# Minibinder variants against peptide deformylase 1

The target is peptide deformylase 1 from Pseudomonas syringae pv. tomato.

Target sequence: MAILNILEFPDSRLRTLAKPVAMVDDGIRQLVDDMFETMYEAPGIGLAATQVNVHKRVVVMDLSEDRSAPMVFINPEIEKLTDEMDQYQEGCLSVPGFYENVDRPQKVRVKALDRDGKPYELVAEGLLAICIQHECDHLNGKLFVDYLSNLKRDRIKKKLEKQHKLNA

Starting binder sequence: GKRMKKDRFVLGIDTEKEFKDFMKALKRFVKKHSEGKLKKKVVKMPDYYFVHVEWLIDEKNTKAFEEIYEIMHPFNIKF

Predicted complex (target, then binder):
Amino acid sequence: MAILNILEFPDSRLRTLAKPVAMVDDGIRQLVDDMFETMYEAPGIGLAATQVNVHKRVVVMDLSEDRSAPMVFINPEIEKLTDEMDQYQEGCLSVPGFYENVDRPQKVRVKALDRDGKPYELVAEGLLAICIQHECDHLNGKLFVDYLSNLKRDRIKKKLEKQHKLNA
Amino acid sequence: GKRMKKDRFVLGIDTEKEFKDFMKALKRFVKKHSEGKLKKKVVKMPDYYFVHVEWLIDEKNTKAFEEIYEIMHPFNIKF
């Protein structure tokens, strides 16, 4: 298992549209395992393959308090089930040090493949609904900062660019 | 009418010292802003604390929002 390098905003590779996984094979399962290790080490509760510069529609999540409930979403499809919105202070491994309120539908249906390539679906509410929408946005090249005003997003961009120069 | 805003936070706190300091700061904050409503759930894990917080107050009280964000931001979990 390996710790993967996480891309940081404003890296343009975060804007790449991820392609569907044609077959869930041992290569995809290795990616999933590496993504979990990367997510847990960071730490985070979700990670999309786009964030580690792999342009395949793979998401890993674990919302449990004890890391006992890993979830895999391969080729996820999301259907909004309500106009009611919920708001969380969202953070992102690709936007380190920034947290902002984002409104998202509070209830969605998710259809995906599991680690073995078997189809499944679930109805997500609460934190699960917010997190899966956040991660699926990554697969479409979208970040939570895209929901903010242009002014606020530009301030975040400039602060991160400055941080990257200091770390270089 | 009065428009209320709800914020939700998911936190990971790595040490008992940080957790105790966090809880002390949160208690002071709640006492200072008694007009707001706070709900929390704490789960102690072997090597960290997992904390959910829900905070509801008049949306115009921007000072209270700034203060609670400062308390929460060091520990916010990344999605």
């Amino acid at each position: 298992m390996a710790i993967l390098n996480i891309l940081e905003f404003p890296d343009s590779r975060l804007r790449t549209l991820a392609k569907p996984v044609a077959m869930v094979d041992d290569g995809i399962r290795q990616l999933v395992d590496d993504m979990f290790e990367t997510m847990y080490e960071a730490p985070g509760i979700g990670l999309a393959a786009t964030q580690v510069n792999v342009h395949k529609r793979v998401v890993v999540m674990d919302l449990s308090e004890d890391r006992s409930a890993p979830m895999v979403f391969i080729n996820p499809e999301i259907e909004k089930l309500t106009d009611e919105m919920d708001q969380y202070q969202e953070g992102c491994l690709s936007v380190p040090g920034f947290y902002e309120n984002v409104d998202r539908p509070q209830k969605v249906r998710v259809k995906a493949l599991d680690r073995d390539g078997k189809p499944y679906e679930l109805v997500a509410e609460g934190l699960l609904a917010i997190c899966i929408q956040h991660e699926c946005d990554h697969l479409n090249g979208k970040l939570f900062v895209d929901y903010l005003s242009n002014l606020k997003r530009d301030r975040i961009k400039k602060k991160l660019e400055k941080q990257h120069k200091l770390n270089a | 009418g009065k428009r209320m805003k709800k914020d939700r936070f998911v936190l990971g706190i790595d040490t008992e010292k940080e957790f105790k300091d966090f809880m002390k700061a949160l208690k002071r904050f709640v006492k200072k802003h008694s007009e707001g409503k706070l709900k929390k759930k704490v789960v102690k894990m072997p090597d960290y604390y997992f904390v959910h917080v829900e905070w509801l107050i008049d949306e115009k009280n921007t000072k209270a929002f700034e203060e609670i964000y400062e308390i929460m931001h060091p520990f916010n979990i990344k999605f």

All structures and outcomes here are computed rather than measured, so real binding may differ.

## 1. Y69R

The predicted call on Y69R is that it enhances binding. The starting design cannot be placed on the target with confidence, so there are no tyrosine contacts to compare. The arginine, in the binder's second helix, rests against target Q89. Its long, flexible, polar side chain may suit this glutamine-bearing loop better than a rigid ring does. This variant becomes the template, the best design so far and the basis for further edits.

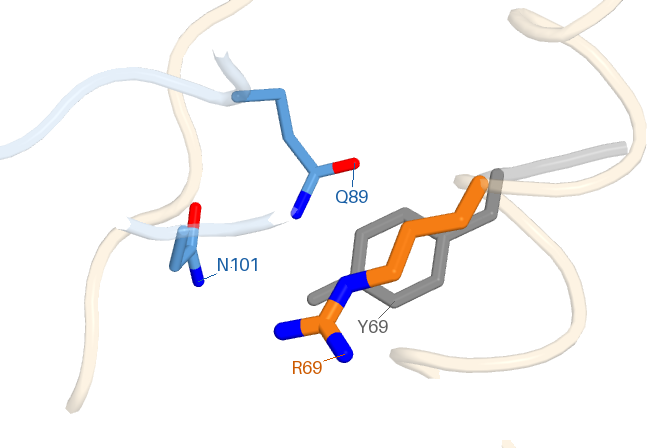
Y69R with target Q89 and N101, showing the old side chain in gray, the new one in orange and target residues in blue. The close-ups each come from a single predicted structure, whose polar contacts are dashed; a bond that most other predictions lack is treated as absent in the text.

## 2. H73W

Once H73W is in the sequence, affinity is expected to be about unchanged. The histidine, also in the second helix, lies against target G97 and Y99 and hydrogen-bonds to the G97 backbone. Tryptophan gives up that bond but spreads onto target F98 and makes a backbone hydrogen bond to Y99. Elsewhere, binder K41 gains a salt bridge with target E65, while binder D7, V10 and N76 lose interactions. The gains and losses may cancel, and the template keeps H73.

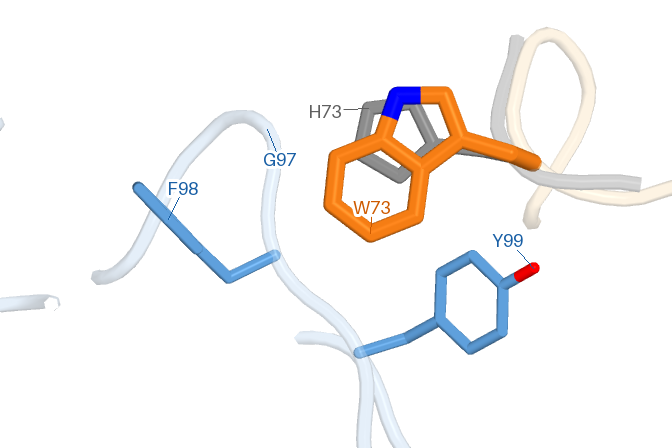
H73W with target G97, F98 and Y99.

## 3. V43A

What V43A does in the model is leave binding much as it was. In the binder's second strand, valine and alanine both touch target E65, so that contact does not need the branched side chain. Binder K41 forms a salt bridge with E65, but the first strand loses contacts with target Y88, Q89 and N101. On this template the exchange appears even, and the edit is not kept.

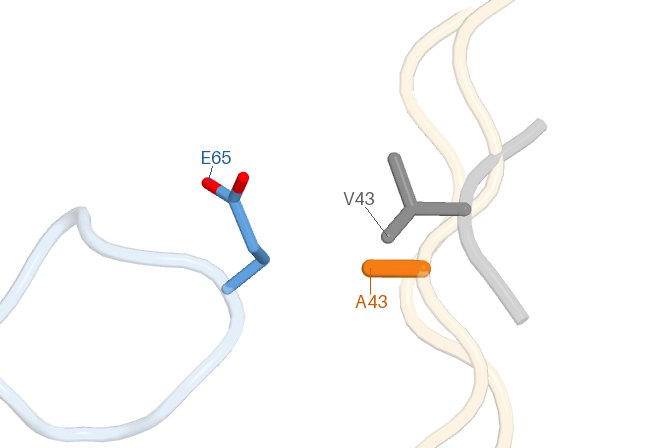
V43A with target E65.

## 4. F79L

The computed read on F79L is probably no real difference in affinity. The binder's last residue sits in a largely hydrophobic pocket lined by target I45, Y88, E90, L127, I130, C131 and H134. The smaller leucine no longer reaches L127 or I130, though it keeps the backbone hydrogen bond to target G91 and adds another to G46. The binder also shifts on the target, which may help offset the lost ring. F79 stays in the template.

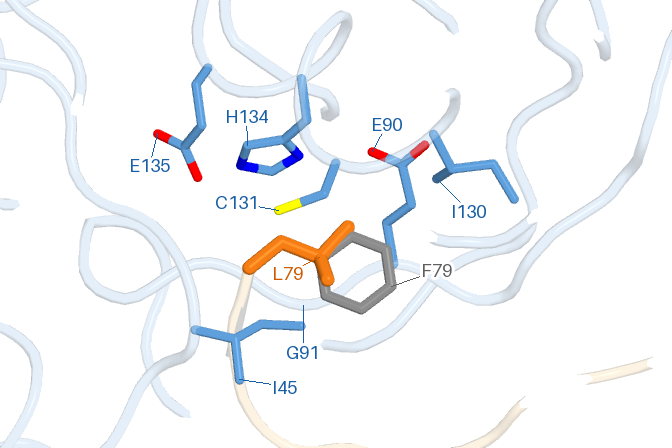
F79L among target I45, E90, G91, I130, C131, H134 and E135.

## 5. N76F

If N76F is tested, it is predicted to come out behind the template. The asparagine, in the binder's C-terminal loop, leans on target Y99 and makes a backbone hydrogen bond to it. With phenylalanine, the model finds no reliable placement for the binder, leaving no new contacts to interpret. One possibility is that the loop needs a compact side chain here to hold its shape. The edit is dropped.

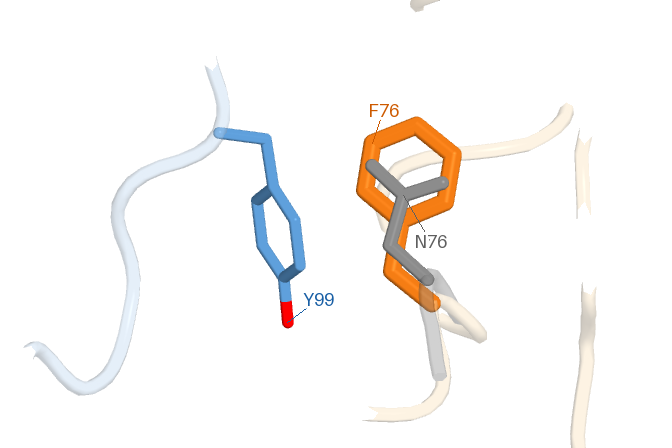
N76F with target Y99.

## 6. G12Q

According to the prediction, G12Q makes the binder far better at holding the target. Glycine in the first strand has no lasting contact with the target, whereas glutamine reaches target P43. Binder K41 also gains a salt bridge and binder H52 a hydrogen bond, both with target E65, although binder M45 loses touch with it. The side chain plausibly fills a gap, and replacing a flexible glycine may also steady the strand. G12Q joins Y69R in the template.

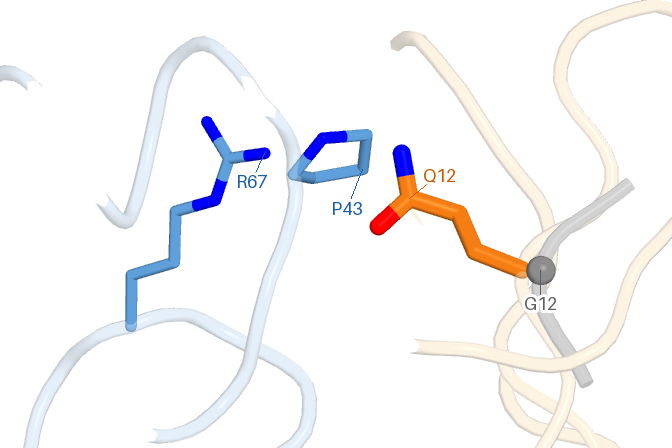
G12Q with target P43 and R67.

## 7. K78P

For K78P, the predicted call is reduced binding. The lysine, in the C-terminal loop, lies along target C92, L93 and Y99 and hydrogen-bonds to Y99. Proline retains the C92 and L93 contacts and the backbone hydrogen bond with target I45, but loses Y99 altogether. Binder H73 also stops resting on that tyrosine. Giving up the lysine's hydrogen bond may cost more than a stiffer loop returns, and the template is unchanged.

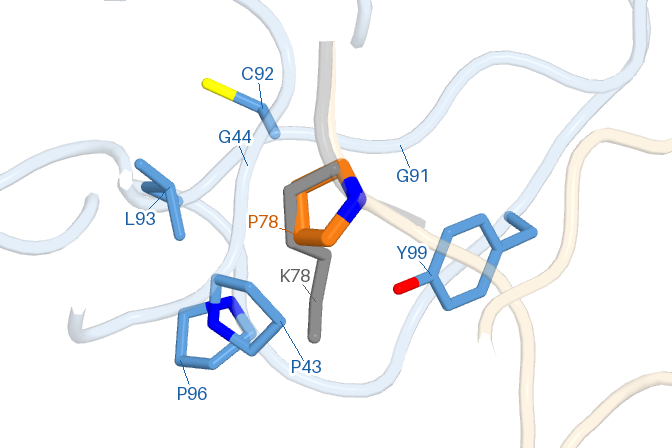
K78P with nearby target residues, including C92, L93 and Y99.

## 8. V43A with Q12 present

Once V43A is in the current template, predicted affinity is higher. Alanine touches target E65, as valine does, but the surroundings rearrange: binder M45 returns to E65, while binder K41 and H52 lose their polar bonds to it. The smaller side chain may let the sheet settle more comfortably against this target loop. Only G12Q separates this design from variant 3, where the edit is neutral, so the benefit appears to depend on Q12. V43A is carried forward.

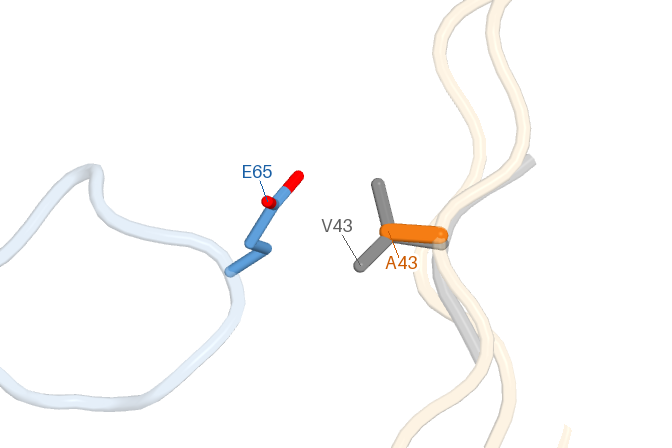
V43A beside target E65.

## 9. N76E

What N76E does is sharply reduce predicted binding. Glutamate preserves the asparagine's interactions with target Y99 and even reaches target Q89. Further along the loop, however, binder K78 comes away from target Y99 and binder F79 from target C131. A longer, charged side chain may disturb the seating of the whole tail. Together with N76F, this suggests that the position suits a small, neutral, polar residue, and N76 is retained.

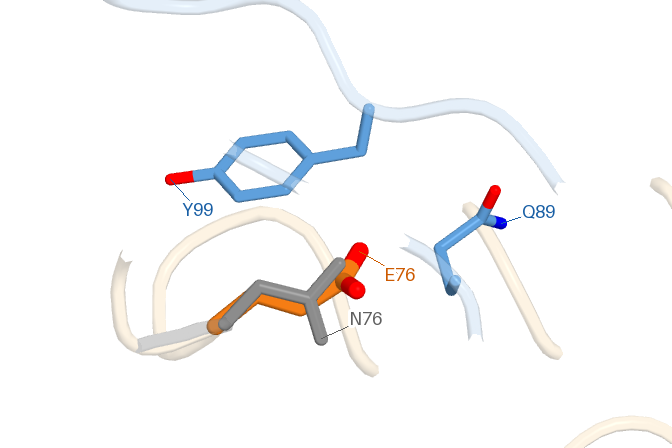
N76E with target Q89 and Y99.

## 10. K6H

The model's read on K6H is probably no real change in affinity. Lysine at this first-strand position only grazes target Q87. Histidine forms a hydrogen bond to target D86, and binder D7 and F79 pick up contacts with target Q89 and G46, respectively. These additions bring no clear benefit, perhaps because polar groups must give up bonds to water to make them. The template keeps K6.

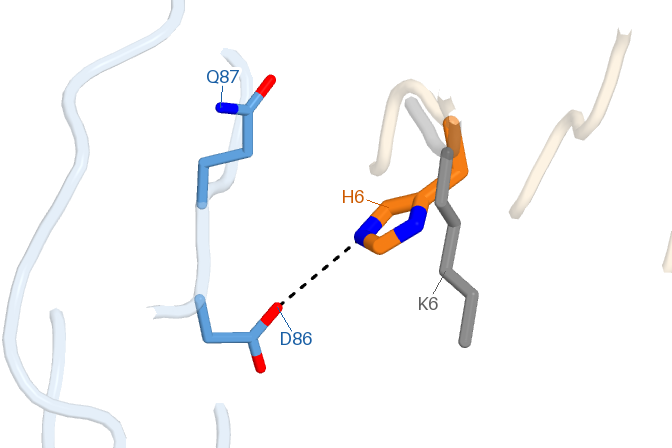
K6H with target D86 and Q87.

## 11. K6L

If K6L is tested, it is expected to fall slightly behind the template. Like lysine, leucine only brushes target Q87, so its hydrophobic side chain finds little to bury against. Binder R8 loses its hydrogen bond to the Q87 backbone, and binder K78 leaves target Y99. With histidine tolerated, the position seems to have a mild preference for polar residues. The edit is not kept.

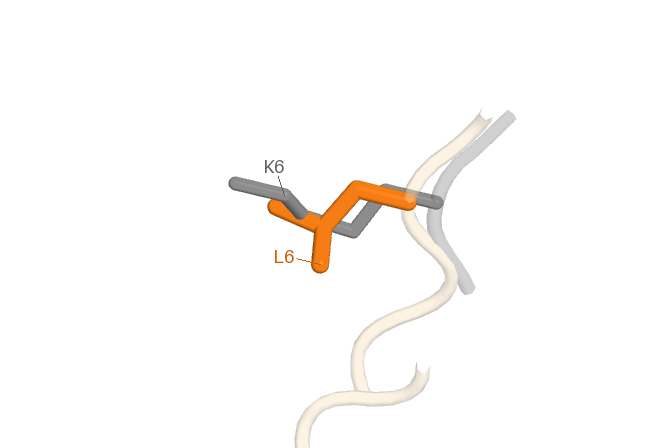
K6L, with no target residue near enough to be drawn.

## 12. F50Y

According to the prediction, F50Y makes the binder worse at holding the target. Both rings sit against target E65 from the binder's third strand, and the added hydroxyl finds no hydrogen-bond partner on the target. Farther off, binder H73 gains a bond to the backbone of target G97, while binder K78 loses target Y99. The contacts do not clearly explain the loss, though partly burying an unpaired hydroxyl could contribute. F50 stays.

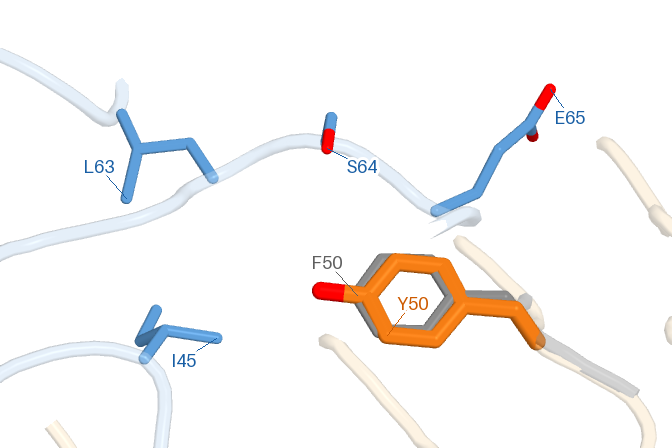
F50Y with target I45, L63, S64 and E65.

## 13. Y48D

The predicted call on Y48D is a large reduction in binding. The third-strand tyrosine hydrogen-bonds to the backbone of target E65, while the short aspartate makes no persistent contact. It also brings a negative charge toward target E65 and D66, which probably repel it. Binder R8, I77 and K78 lose contacts too, suggesting that the disturbance spreads across the interface. The template keeps Y48.

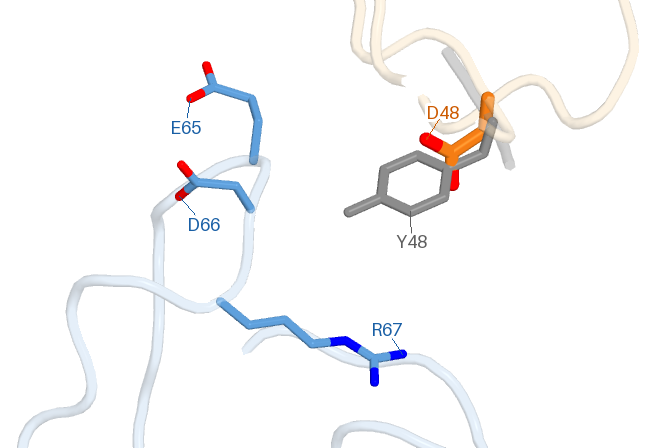
Y48D with target E65, D66 and R67.

## 14. R8L

Once R8L is in the sequence, affinity is expected to be far lower. From the first strand, arginine forms a salt bridge with target D86, hydrogen-bonds to the Q87 backbone, lies against Y88 and pairs backbone to backbone with Q89. Leucine keeps only the Y88 contact, and neighboring binder residues D7 and V10 lose their hold on target N101 and Y88. Arginine's charge and reach probably help align the strand with this target loop. The edit is dropped.

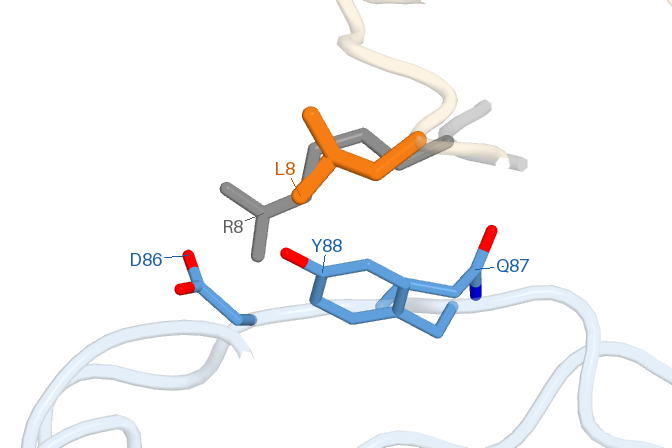
R8L with target D86, Q87 and Y88.

## 15. K78P with A43 present

What K78P does on this template is boost predicted binding. Proline again keeps the backbone hydrogen bond with target I45 and the contacts with C92 and L93, and binder I77 now reaches target P43. The contact with target Y99 goes, but here the lysine has no hydrogen bond to lose, unlike in variant 7, which lacks V43A. With less to give up, the ring's stiffening of the loop may become a net gain. K78P enters the template.

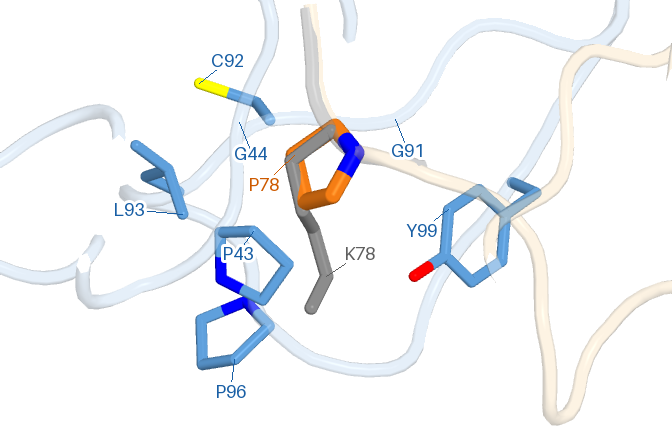
K78P with surrounding target residues, including P43, C92, L93 and Y99.

## 16. Y48N

If Y48N is tested, it is predicted to trail the template. Asparagine loses the tyrosine's hydrogen bond to the backbone of target E65 and finds no stable contact in its place. Binder Q12 also slips off target P43. Since a neutral replacement falls behind too, tyrosine's reach probably matters in itself, and charge may account for the larger loss with aspartate, though the templates differ. Y48 is retained.

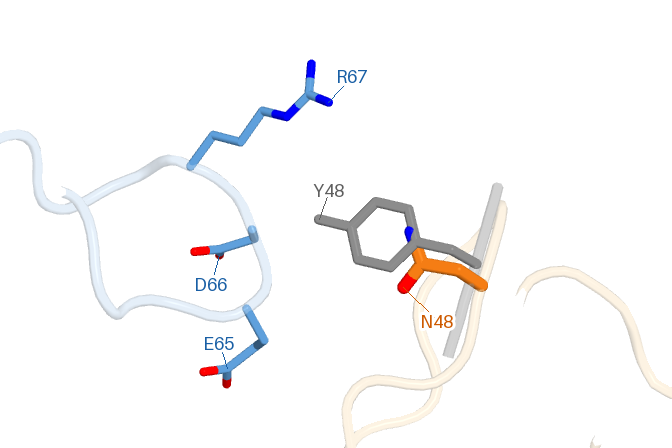
Y48N with target E65, D66 and R67.

## The top-ranked design

The best design is variant 15, which carries G12Q, V43A, Y69R and K78P. It ranks far above the start, and its interface is predicted with confidence.

Final binder sequence: GKRMKKDRFVLQIDTEKEFKDFMKALKRFVKKHSEGKLKKKVAKMPDYYFVHVEWLIDEKNTKAFEEIREIMHPFNIPF

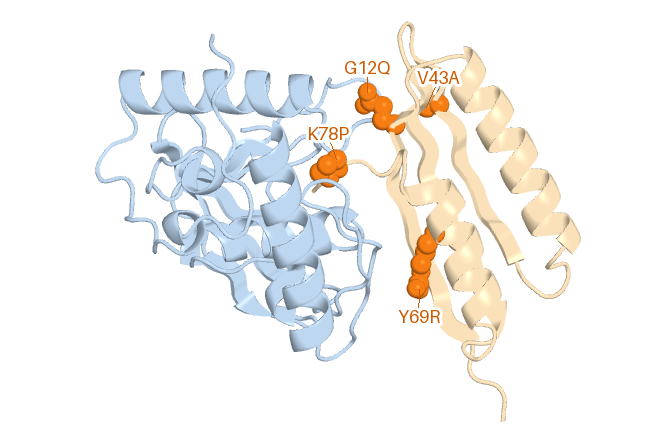
The final complex, with the target in pale blue, the binder in pale orange and side chains that differ from the start as orange spheres.

## What this target wants from a binder

The predictions favor a binder whose C-terminal loop places a hydrophobic side chain in the pocket around target I45, Y88, C131 and H134. Binder F79 fills this role, and leucine does about as well. Leading into it, the binder's compact, polar N76 rests on target Y99, and its I77 covers target P43 to I45. Proline at binder position 78 helps once A43 is present.

Along the target loop from D86 to Q89, the predictions favor arginine at binder positions 8 and 69, the former pairing with target D86. Binder position 6 accepts lysine or histidine, and glutamine at position 12 reaches target P43. Facing target E65, the preferred binder residues are tyrosine at 48 for its hydrogen bond, phenylalanine at 50 and, with Q12 present, a small alanine at 43.

The binder edits to avoid, by these predictions, are leucine at 8 and to a lesser degree at 6, phenylalanine or glutamate at 76, an added hydroxyl at 50, and short side chains at 48, especially an acidic one.